Recognition of a bacterial von Hippel-Lindau beta domain by an antibody Fv

The starting design was an antibody Fv directed at a von Hippel-Lindau disease tumour suppressor beta domain-containing protein from Alcaligenaceae. All structures and outcomes described here were computed, and none was measured in an assay.

Target sequence: MKRSLPVLPCEHEASLASIESHTPTEVTFLNDSDERVTVYWLGFDGNRVKYMDLAAGGSYRQQTYLSHPWVVAGANDRCLGLYLPRATRGVAVVGSPATR

Starting design: VH: EVQLLESGPELVRLGASVKVSCKASGYTFDYYFIYWVKQSHGKSLEWIGYIFSYYGDTSYNQKFKGKATLTVDKSSSTAFMHLNSLTSEDSAVYYCARVEVLEEKRQLGQYWGQGTSVTVSS VL: DIVMTQAAPSVPVTPGESVSISCRSSKSLLNEFGINALYWFLQRPGQSPQLLIYRASNRISGVPDRFSGSGSGTAFTLRISKVEAEDVGVYYCMQALELPYTFGGGTKLDVK

In silico complex, binder last:
């Protein structure tokens, strides 16, 4: 059974960025919503770097590192969630915001 | 303000164990790494390893595998380093540090504990 | 392991003068993202290390402009212009390109 990564609240994006780390890992992004989302890597300066537009129902595997946070954004680049990779492979399940 | 407060000095016997604590305050402990660094008297710094507070995932300098064990307790915002089977070579000051990625104006910040002196005696 | 070398164990300097501290690595520190994973620390007497420069050339918040980092690949320099008395201490470079992270042996700035 694959482990889903916890989704972190978007207000933490301002304090997160990638740190030099050489613990490689992988995140599978799965868009379980009914609309397109954009997957961003938070770079070493905390700025978003686009990696993929992900259609509704789409998924893809992303090579990354333990200390590299990711943002998934919806319409108007609004953050839908933050994802922190872990040493074991995880799945970032992107769906409708649970609290809206 | 961000603070890392380490536990006090330790005088321990050969072959014993010691556990150094690093209590964090002023930030959300869960989302950041804690580094541990050794400094023997009159010598440079050696990186021991890091722990990611959120998951407890660790990475160690091979030199310290089997010697050091890093853990966290998220409920108390405290990181721990356990050193076993102590020898005179383990006498040193041990620092914890939080790698802060962004501060005001989106600049990197980093915070260090005050250091814990461990002295191993016969 | 990447070996970090600071060839000068100490550098004497008179307040108001400039100084450069060198650091070399056994392997290029330029990572796949175009960043040199090189860090400079100062440890003042009796204190914990403090980070001054990250990613070769970026000052940490609150570090004065008289500190500047330069270099790329395997050779790096920390420059301190108009040295002040409080700049005394030991300067370390550290690489964070690959584990284990490693430090140079340190260069003591001996402010006369």
């Amino acid at each position: 059974m694959k482990r889903s990564l916890p989704v972190l609240p978007c207000e933490h994006e301002a304090s997160l960025a990638s740190i030099e780390s050489h613990t490689p890992t992988e995140v599978t992004f799965l868009n379980d919503s009914d609309e397109r989302v954009t997957v961003y890597w938070l770079g070493f300066d905390g700025n978003r770097v686009k990696y993929m537009d992900l259609a509704a129902g789409g998924s893809y595997r992303q090579q990354t590192y333990l200390s590299h946070p990711w943002v998934v954004a919806g319409a108007n680049d609004r953050c839908l969630g933050l994802y922190l990779p872990r040493a074991t492979r995880g799945v970032a399940v992107v769906g409708s915001p649970a609290t809206r | 303000e961000v603070q890392l407060l380490e536990s006090g000095p330790e005088l321990v016997r050969l072959g014993a164990s010691v556990k150094v604590s690093c209590k964090a305050s002023g930030y959300t402990f869960d989302y950041y790494f804690i580094y541990w660094v050794k400094q023997s008297h009159g010598k440079s710094l050696e990186w021991i390893g890091y722990i990611f507070s959120y998951y407890g995932d660790t990475s160690y300098n091979q030199k310290f595998k089997g010697k050091a064990t890093l853990t966290v307790d998220k409920s108390s915002s405290t990181a721990f380093m356990h050193l076993n089977s102590l020898t005179s070579e383990d006498s040193a000051v041990y620092y914890c540090a939080r790698v802060e990625v962004l501060e005001e104006k989106r600049q990197l910040g980093q915070y260090w504990g005050q250091g814990t002196s461990v002295t191993v005696s016969s | 392991d990447i070996v970090m070398t600071q060839a000068a164990p100490s550098v004497p300097v008179t307040p108001g003068e400039s100084v450069s501290i060198s650091c070399r690595s056994s392997k290029s520190l330029l990572n796949e993202f175009g960043i040199n994973a090189l860090y400079w620390f100062l440890q003042r007497p009796g204190q914990s290390p403090q980070l001054l420069i990250y990613r070769a050339s970026n000052r940490i918040s609150g570090v004065p402009d008289r500190f500047s980092g330069s270099g790329s690949g395997t050779a790096f320099t920390l420059r301190i212009s108009k040295v002040e008395a409080e700049d005394v201490g030991v300067y370390y470079c550290m690489q964070a390109l690959e584990l284990p992270y490693t430090f140079g042996g340190g260069t003591k700035l001996d402010v006369k």

Heavy- and light-chain residues carry the prefixes H: and L:, and unprefixed residues belong to the target. Numbering runs sequentially along each chain.

The Fv sat mostly on target loops. In CDR-H1, H:Tyr31 lay against Leu8, His12 and Leu16, while H:Phe33 met Leu66 and Ser67. CDR-H2 covered Leu66 and the stretch from Leu84 to Ala87, and CDR-H3 reached Ala17, Ile19 and Gly46. The light chain faced an aromatic patch of Trp41, Phe44, Tyr65 and His68, and made polar contacts with Glu20 and His22. Each trial altered the best design so far, called the parent sequence.

Trial 1. L:E32V + L:F33L was predicted to be affinity-reducing. In CDR-L1, L:Glu32 had hydrogen-bonded to Tyr65, and L:Phe33 had nestled against Trp41, Phe44 and His68. The variant could not be placed reliably. Leucine may have been a poor substitute for a flat ring among aromatic neighbours, although the valine could also have contributed. The parent sequence stayed.

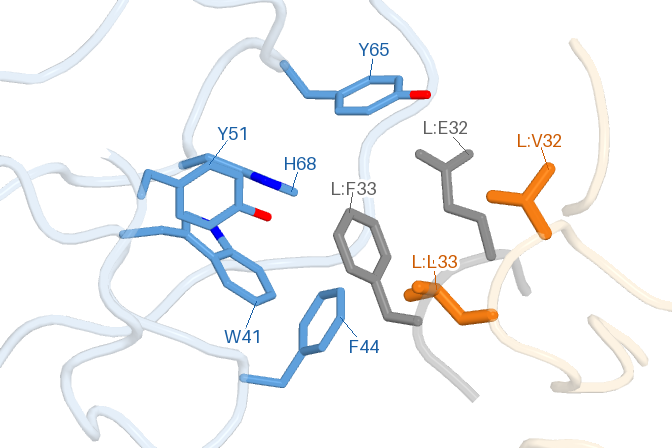
L:E32V + L:F33L near Trp41, Phe44, Tyr65 and His68, with old side chains gray, new ones orange and target residues blue. Here and below, any dashes link polar atoms that lie close in one sampled model; the text counts only contacts that most of the models share.

Trial 2. According to the model, H:L102S + L:I35T likely enhanced binding. H:Leu102 in CDR-H3 had made no consistent contact, whereas the serine brushed Ala17, Phe44 and Asp45. The threonine in CDR-L1 gave up the isoleucine's contact with Phe44. Elsewhere, H:Phe33 gained Ser21 and H:Phe52 gained Ser67, so smaller, more polar side chains perhaps let the Fv settle differently. Both edits were carried forward.

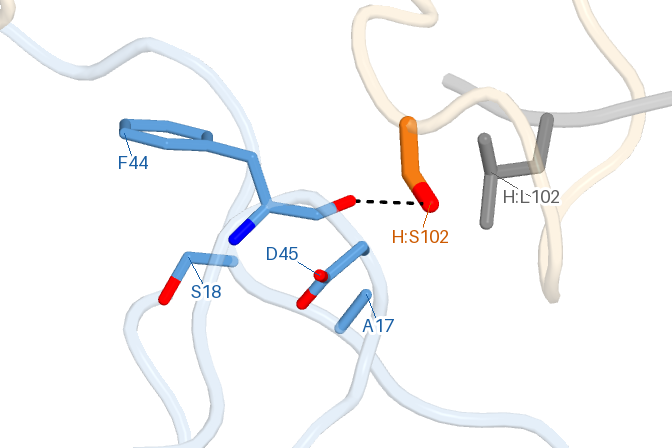
H:L102S near Ala17, Ser18, Phe44 and Asp45.

Trial 3. H:K105H + H:R106F yielded a binder predicted to grip the target far less firmly than the parent sequence. H:Lys105 had lacked a regular partner, and H:Arg106 had only grazed Ser15, Leu16 and Ala17. Such sparse contacts did not explain why the variant lacked a dependable pose. Replacing two flexible, charged side chains with rings may have disturbed CDR-H3. The pair was dropped.

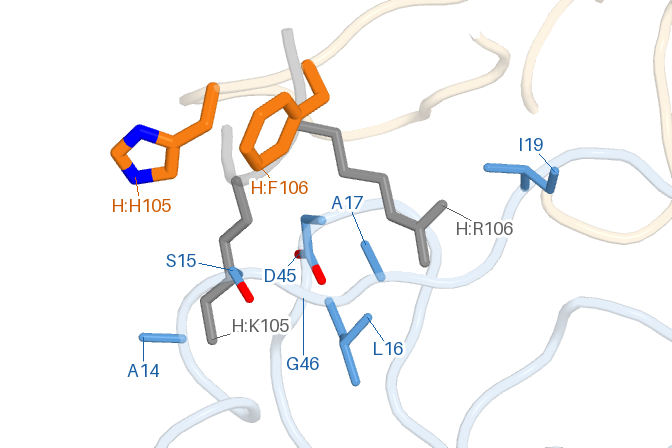
H:K105H + H:R106F near Ser15, Leu16, Ala17 and Gly46.

Trial 4. With H:V101I + H:S102E, predicted binding held roughly steady. H:Val101 had lightly touched Ser18 and Phe44, and H:Ser102 had skimmed Ala17, Phe44 and Asp45. Neither replacement kept a lasting contact, and the hydrogen bond from L:Glu32 to Tyr65 disappeared as well. These interactions apparently mattered little. The parent sequence was retained.

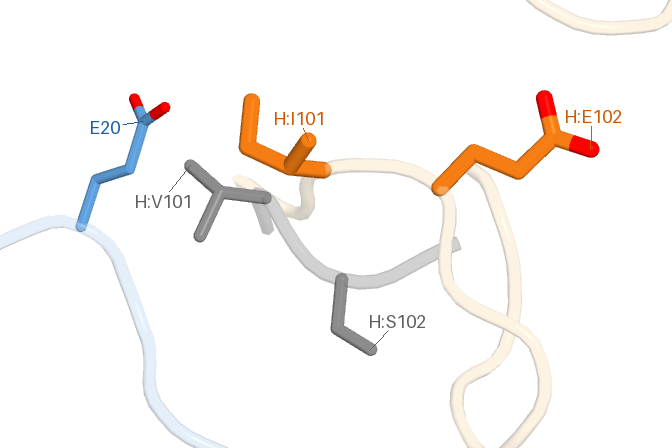
H:V101I + H:S102E near Glu20.

Trial 5. H:F52L + H:Y55K gave a much worse binder in the prediction. In CDR-H2, H:Phe52 had rested on Leu66, Ser67 and Leu84. H:Tyr55 had lain against Pro6, Leu84, Pro85 and Arg86, with a hydrogen bond to the Leu84 backbone. The variant's position was uncertain. Two rings had left a largely nonpolar surface, and the lysine may have brought unwelcome positive charge near Arg86. Neither edit was kept.

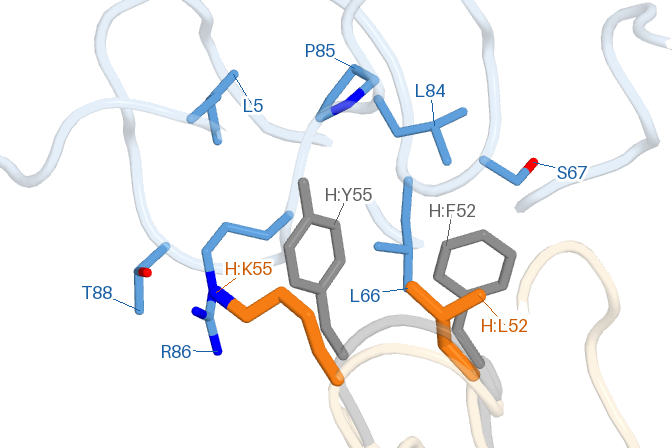
H:F52L + H:Y55K near Leu66, Ser67, Leu84, Pro85 and Arg86.

Trial 6. H:R106G + L:Y39M was predicted to be strongly affinity-reducing. The pair removed the arginine's faint contacts with Ser15, Leu16 and Ala17, along with the hydroxyl through which L:Tyr39 had bonded to Glu20. No trustworthy pose emerged. Methionine cannot supply that bond, and glycine may have loosened CDR-H3, but their effects could not be separated. Both were discarded.

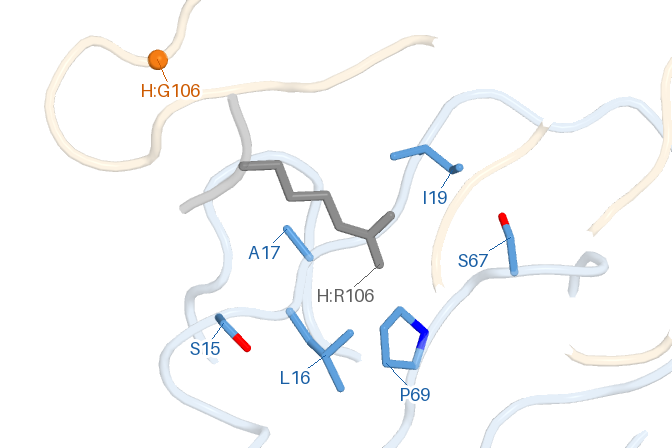
H:R106G near Ser15, Leu16, Ala17 and Ile19.

Trial 7. By the model's account, H:F52V + H:Y55R likely diminished binding greatly. The rings that had covered Leu66, Leu84 and Pro85 were again removed, and the variant could not be positioned with confidence. Arginine can donate hydrogen bonds, but like lysine it probably suited this nonpolar surface beside Arg86 poorly. The parent sequence stood.

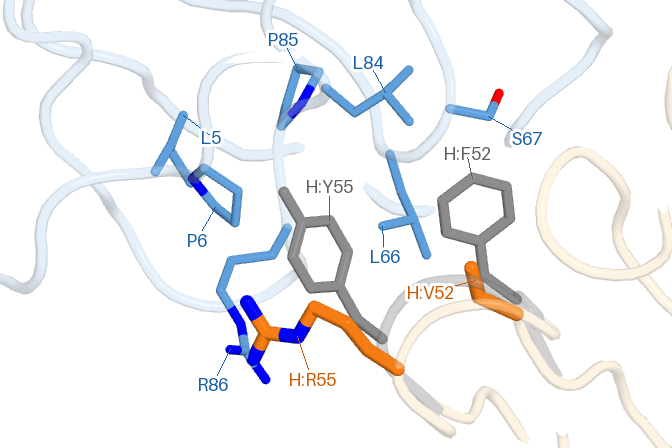
H:F52V + H:Y55R near Pro6, Leu66, Leu84, Pro85 and Arg86.

Trial 8. H:G56D + H:E103R yielded a binder expected to grip more firmly than the parent sequence. Position 56 in CDR-H2 made no persistent contact before or after. In CDR-H3, H:Glu103 had grazed Phe44, whereas the longer arginine lay against Ser15. H:Phe29 also reached Ser15, H:Tyr50 met Leu66 while losing a hydrogen bond to the His22 backbone, and L:Glu32 settled against Tyr65. The charge reversal may have suited a target bearing Glu13 and Asp45, though its share was not isolated. Both edits entered the parent sequence.

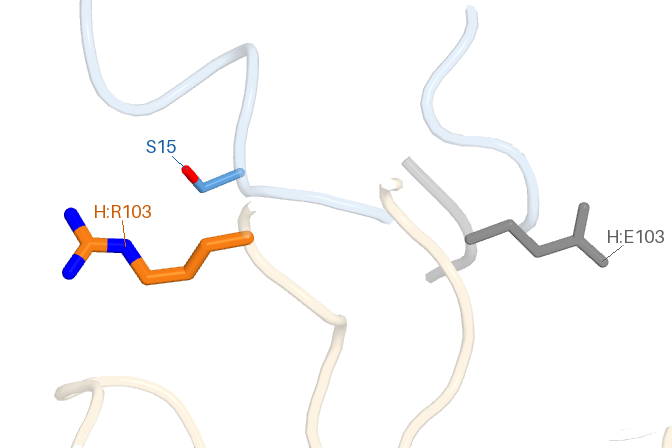
H:E103R near Ser15.

Trial 9. With H:F52V + H:R103F, predicted binding weakened. The valine still contacted Leu66 and the new phenylalanine still contacted Ser15, so the direct contacts did not explain the decline. Elsewhere, H:Phe29 lost Ser15 and H:Val101 lost Ile19, although H:Asp57 gained a salt bridge to Arg86. The edits were set aside.

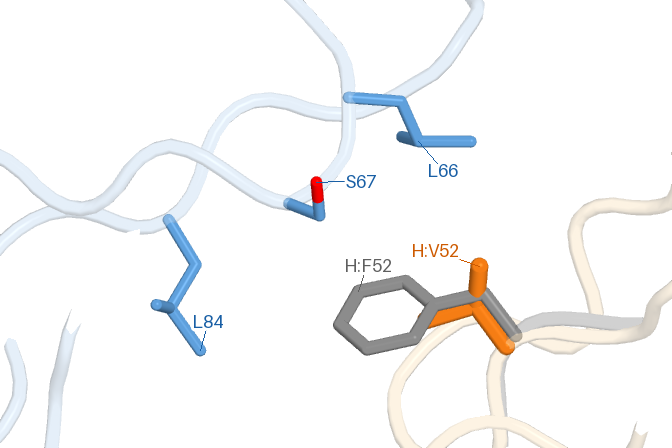
H:F52V near Leu66, Ser67 and Leu84.

Trial 10. H:R106N + L:R55K made a far worse binder in the model. H:Arg106 had by now contacted Ala14 and hydrogen-bonded to the Gly46 backbone. In CDR-L2, L:Arg55 had leaned on Phe44 and formed a salt bridge with Glu20. The variant found no reliable placement. Asparagine is much shorter than arginine, and lysine keeps the charge without the flat guanidinium group, so reach and shape may both have mattered. The parent sequence was unchanged.

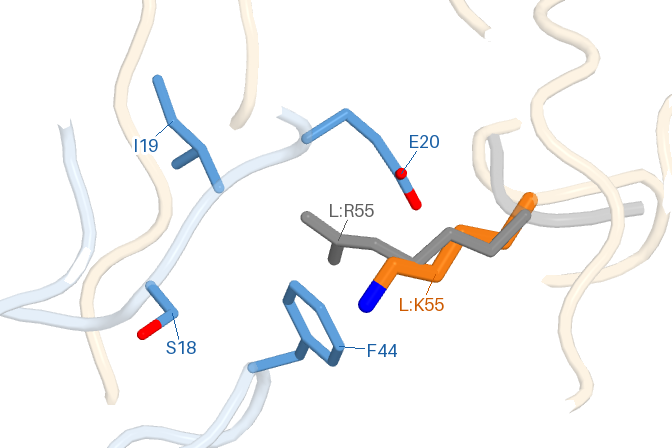
L:R55K near Ser18, Ile19, Glu20 and Phe44.

Trial 11. H:Y31R + H:Y54H was predicted to be sharply affinity-reducing. H:Tyr31 had fitted among Leu8, His12, Leu16 and Leu84 and hydrogen-bonded to His12, while H:Tyr54 had covered Leu8. Both replacements contacted only Leu84. H:Phe29 also lost Ser15, and H:Phe33 lost Leu66. The leucine-rich surface seemed to prefer tyrosine rings to charged or more polar groups. The pair was not adopted.

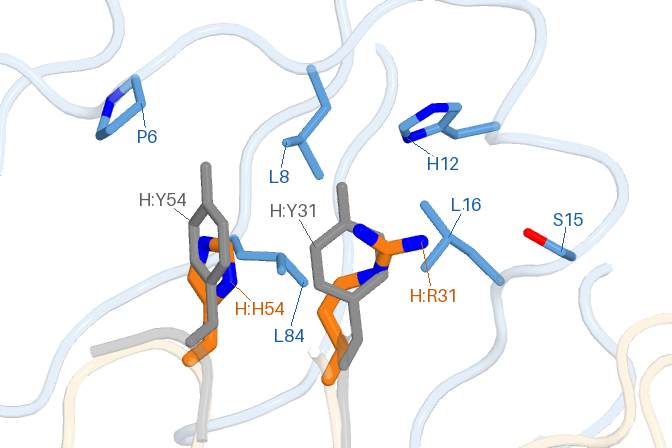
H:Y31R + H:Y54H near Leu8, His12, Leu16 and Leu84.

Trial 12. The model suggested that H:F29I + H:D57P likely diminished binding. The isoleucine only brushed Ser15, where the phenylalanine had sat closely. The proline kept the aspartate's contact with Leu66 but lost Ala87 and the hydrogen bond to its backbone, which a proline side chain cannot form. L:Leu99 also parted from His22. Neither edit went forward.

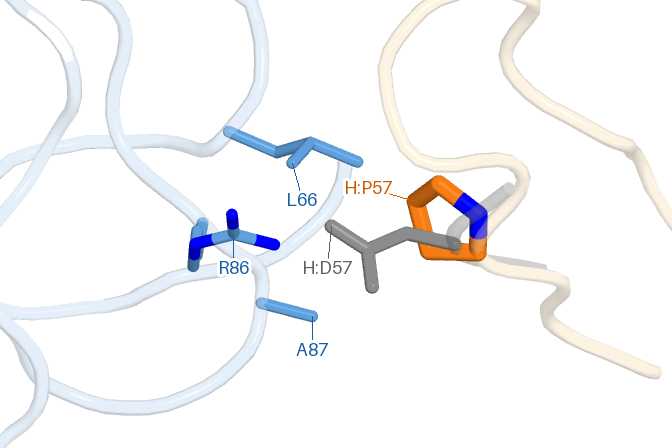
H:D57P near Leu66, Arg86 and Ala87.

Trial 13. H:Y31F + H:F52L yielded a binder predicted to hold the target less firmly than the parent sequence. Without the hydroxyl, position 31 lost its bond to His12 and most of its packing, merely grazing Leu16. The leucine at 52 made only slight contact with Leu66, and H:Phe29 lost Ser15. A salt bridge gained between H:Asp57 and Arg86 did not compensate. The hydroxyl may have helped seat the ring, but the second edit left this uncertain. Both were dropped.

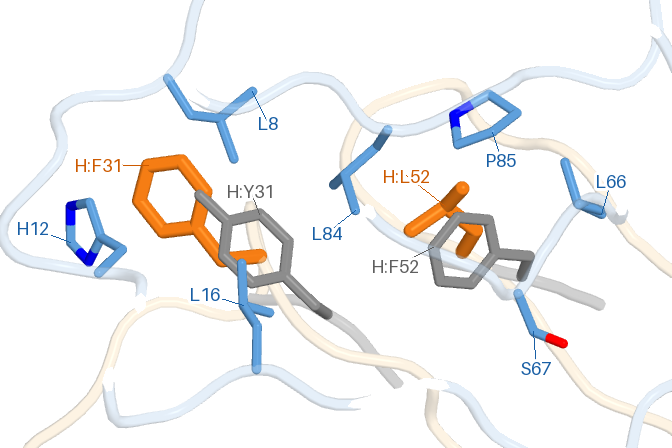
H:Y31F + H:F52L near His12, Leu16, Leu66 and Leu84.

Trial 14. With H:S59G + L:E32P, predicted binding improved. The glycine in CDR-H2 gave up a faint contact with Thr23, and the proline lost the hydrogen bond to Tyr65, which it only skimmed. Meanwhile H:Tyr31 exchanged its Leu8 contact and His12 bond for packing against Ile19 and Ser67 and a bond to the Ser67 backbone. H:Phe29 left Ser15. Glycine and proline both alter backbone preferences, so the gain may have come from a reseating of the loops. Both edits were carried forward.

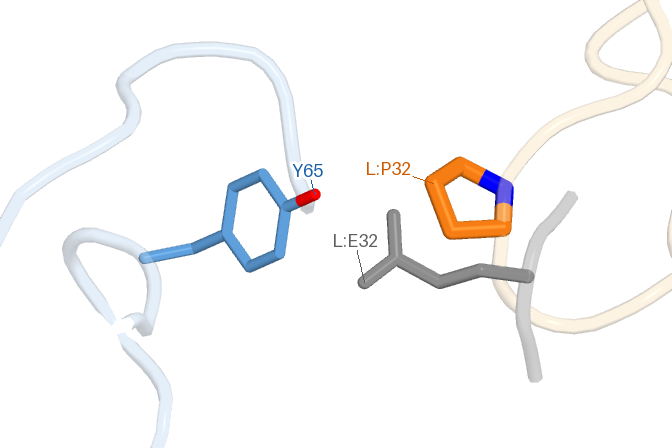
L:E32P near Tyr65.

Trial 15. H:F33P + H:R106I gave a far worse binder by prediction. H:Phe33 had spanned Ile19, Glu20, His22, Leu66 and Ser67, whereas the proline only grazed Ser67. H:Arg106 had hydrogen-bonded to the backbones of Ala14, Asp45 and Gly46, whereas the isoleucine held no stable contact. H:Tyr31 returned to Leu8 and His12. Losing a central ring and a polar anchor together probably unseated the interface. The parent sequence remained.

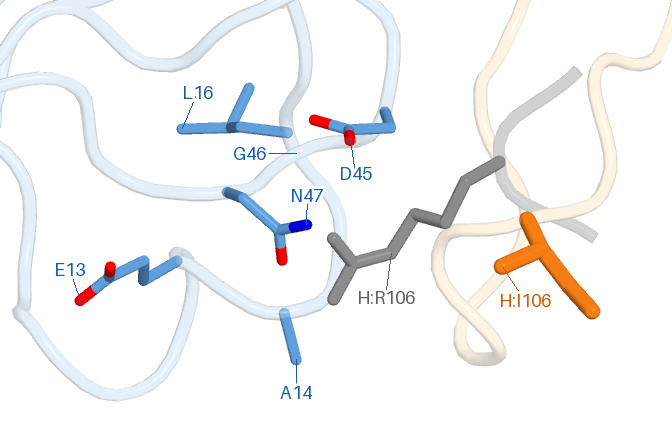
H:R106I near Ala14, Asp45 and Gly46.

The best design was that of trial 14, carrying H:G56D + H:S59G + H:L102S + H:E103R + L:E32P + L:I35T. It was predicted to bind far better than the start, and its interface was modelled with confidence.

Final design: VH: EVQLLESGPELVRLGASVKVSCKASGYTFDYYFIYWVKQSHGKSLEWIGYIFSYYDDTGYNQKFKGKATLTVDKSSSTAFMHLNSLTSEDSAVYYCARVEVSREKRQLGQYWGQGTSVTVSS VL: DIVMTQAAPSVPVTPGESVSISCRSSKSLLNPFGTNALYWFLQRPGQSPQLLIYRASNRISGVPDRFSGSGSGTAFTLRISKVEAEDVGVYYCMQALELPYTFGGGTKLDVK

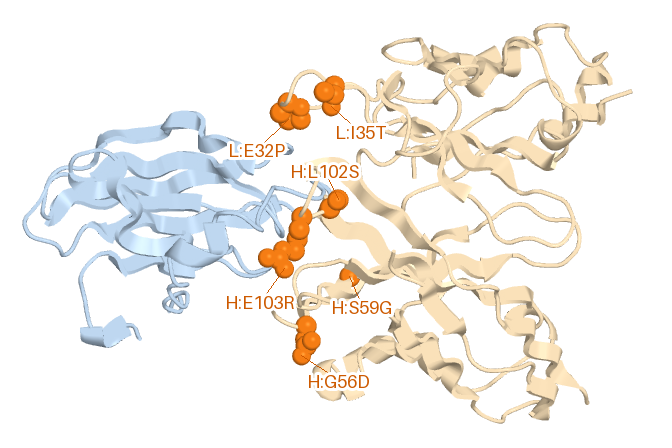
The whole final complex, with the target pale blue, the binder pale orange and side chains that differ from the start shown as orange spheres.

Because every trial paired two edits, the preferences of single positions remain inferences. The predictions favored an aromatic core: H:Tyr31 against Leu16, Ile19 and Ser67, H:Phe33 and H:Phe52 at Leu66 and Ser67, H:Tyr54 and H:Tyr55 around Leu84, and L:Phe33 in the Trp41 and Phe44 patch. They also favored well-placed polar groups, with H:Arg106 and H:Asp57 bonding to target backbone, L:Tyr39 bonding to Glu20, and L:Arg55 beside Ile19 and Phe44.

Predicted gains came from positions around this core, with small or backbone-shaping residues at H:59, H:102, L:32 and L:35, and arginine at H:103 together with aspartate at H:56. The predictions argued against shrinking the core rings, placing positive charge at H:31 or H:55, putting proline at H:33 or H:57, and replacing H:Arg106, even where its contacts looked slight.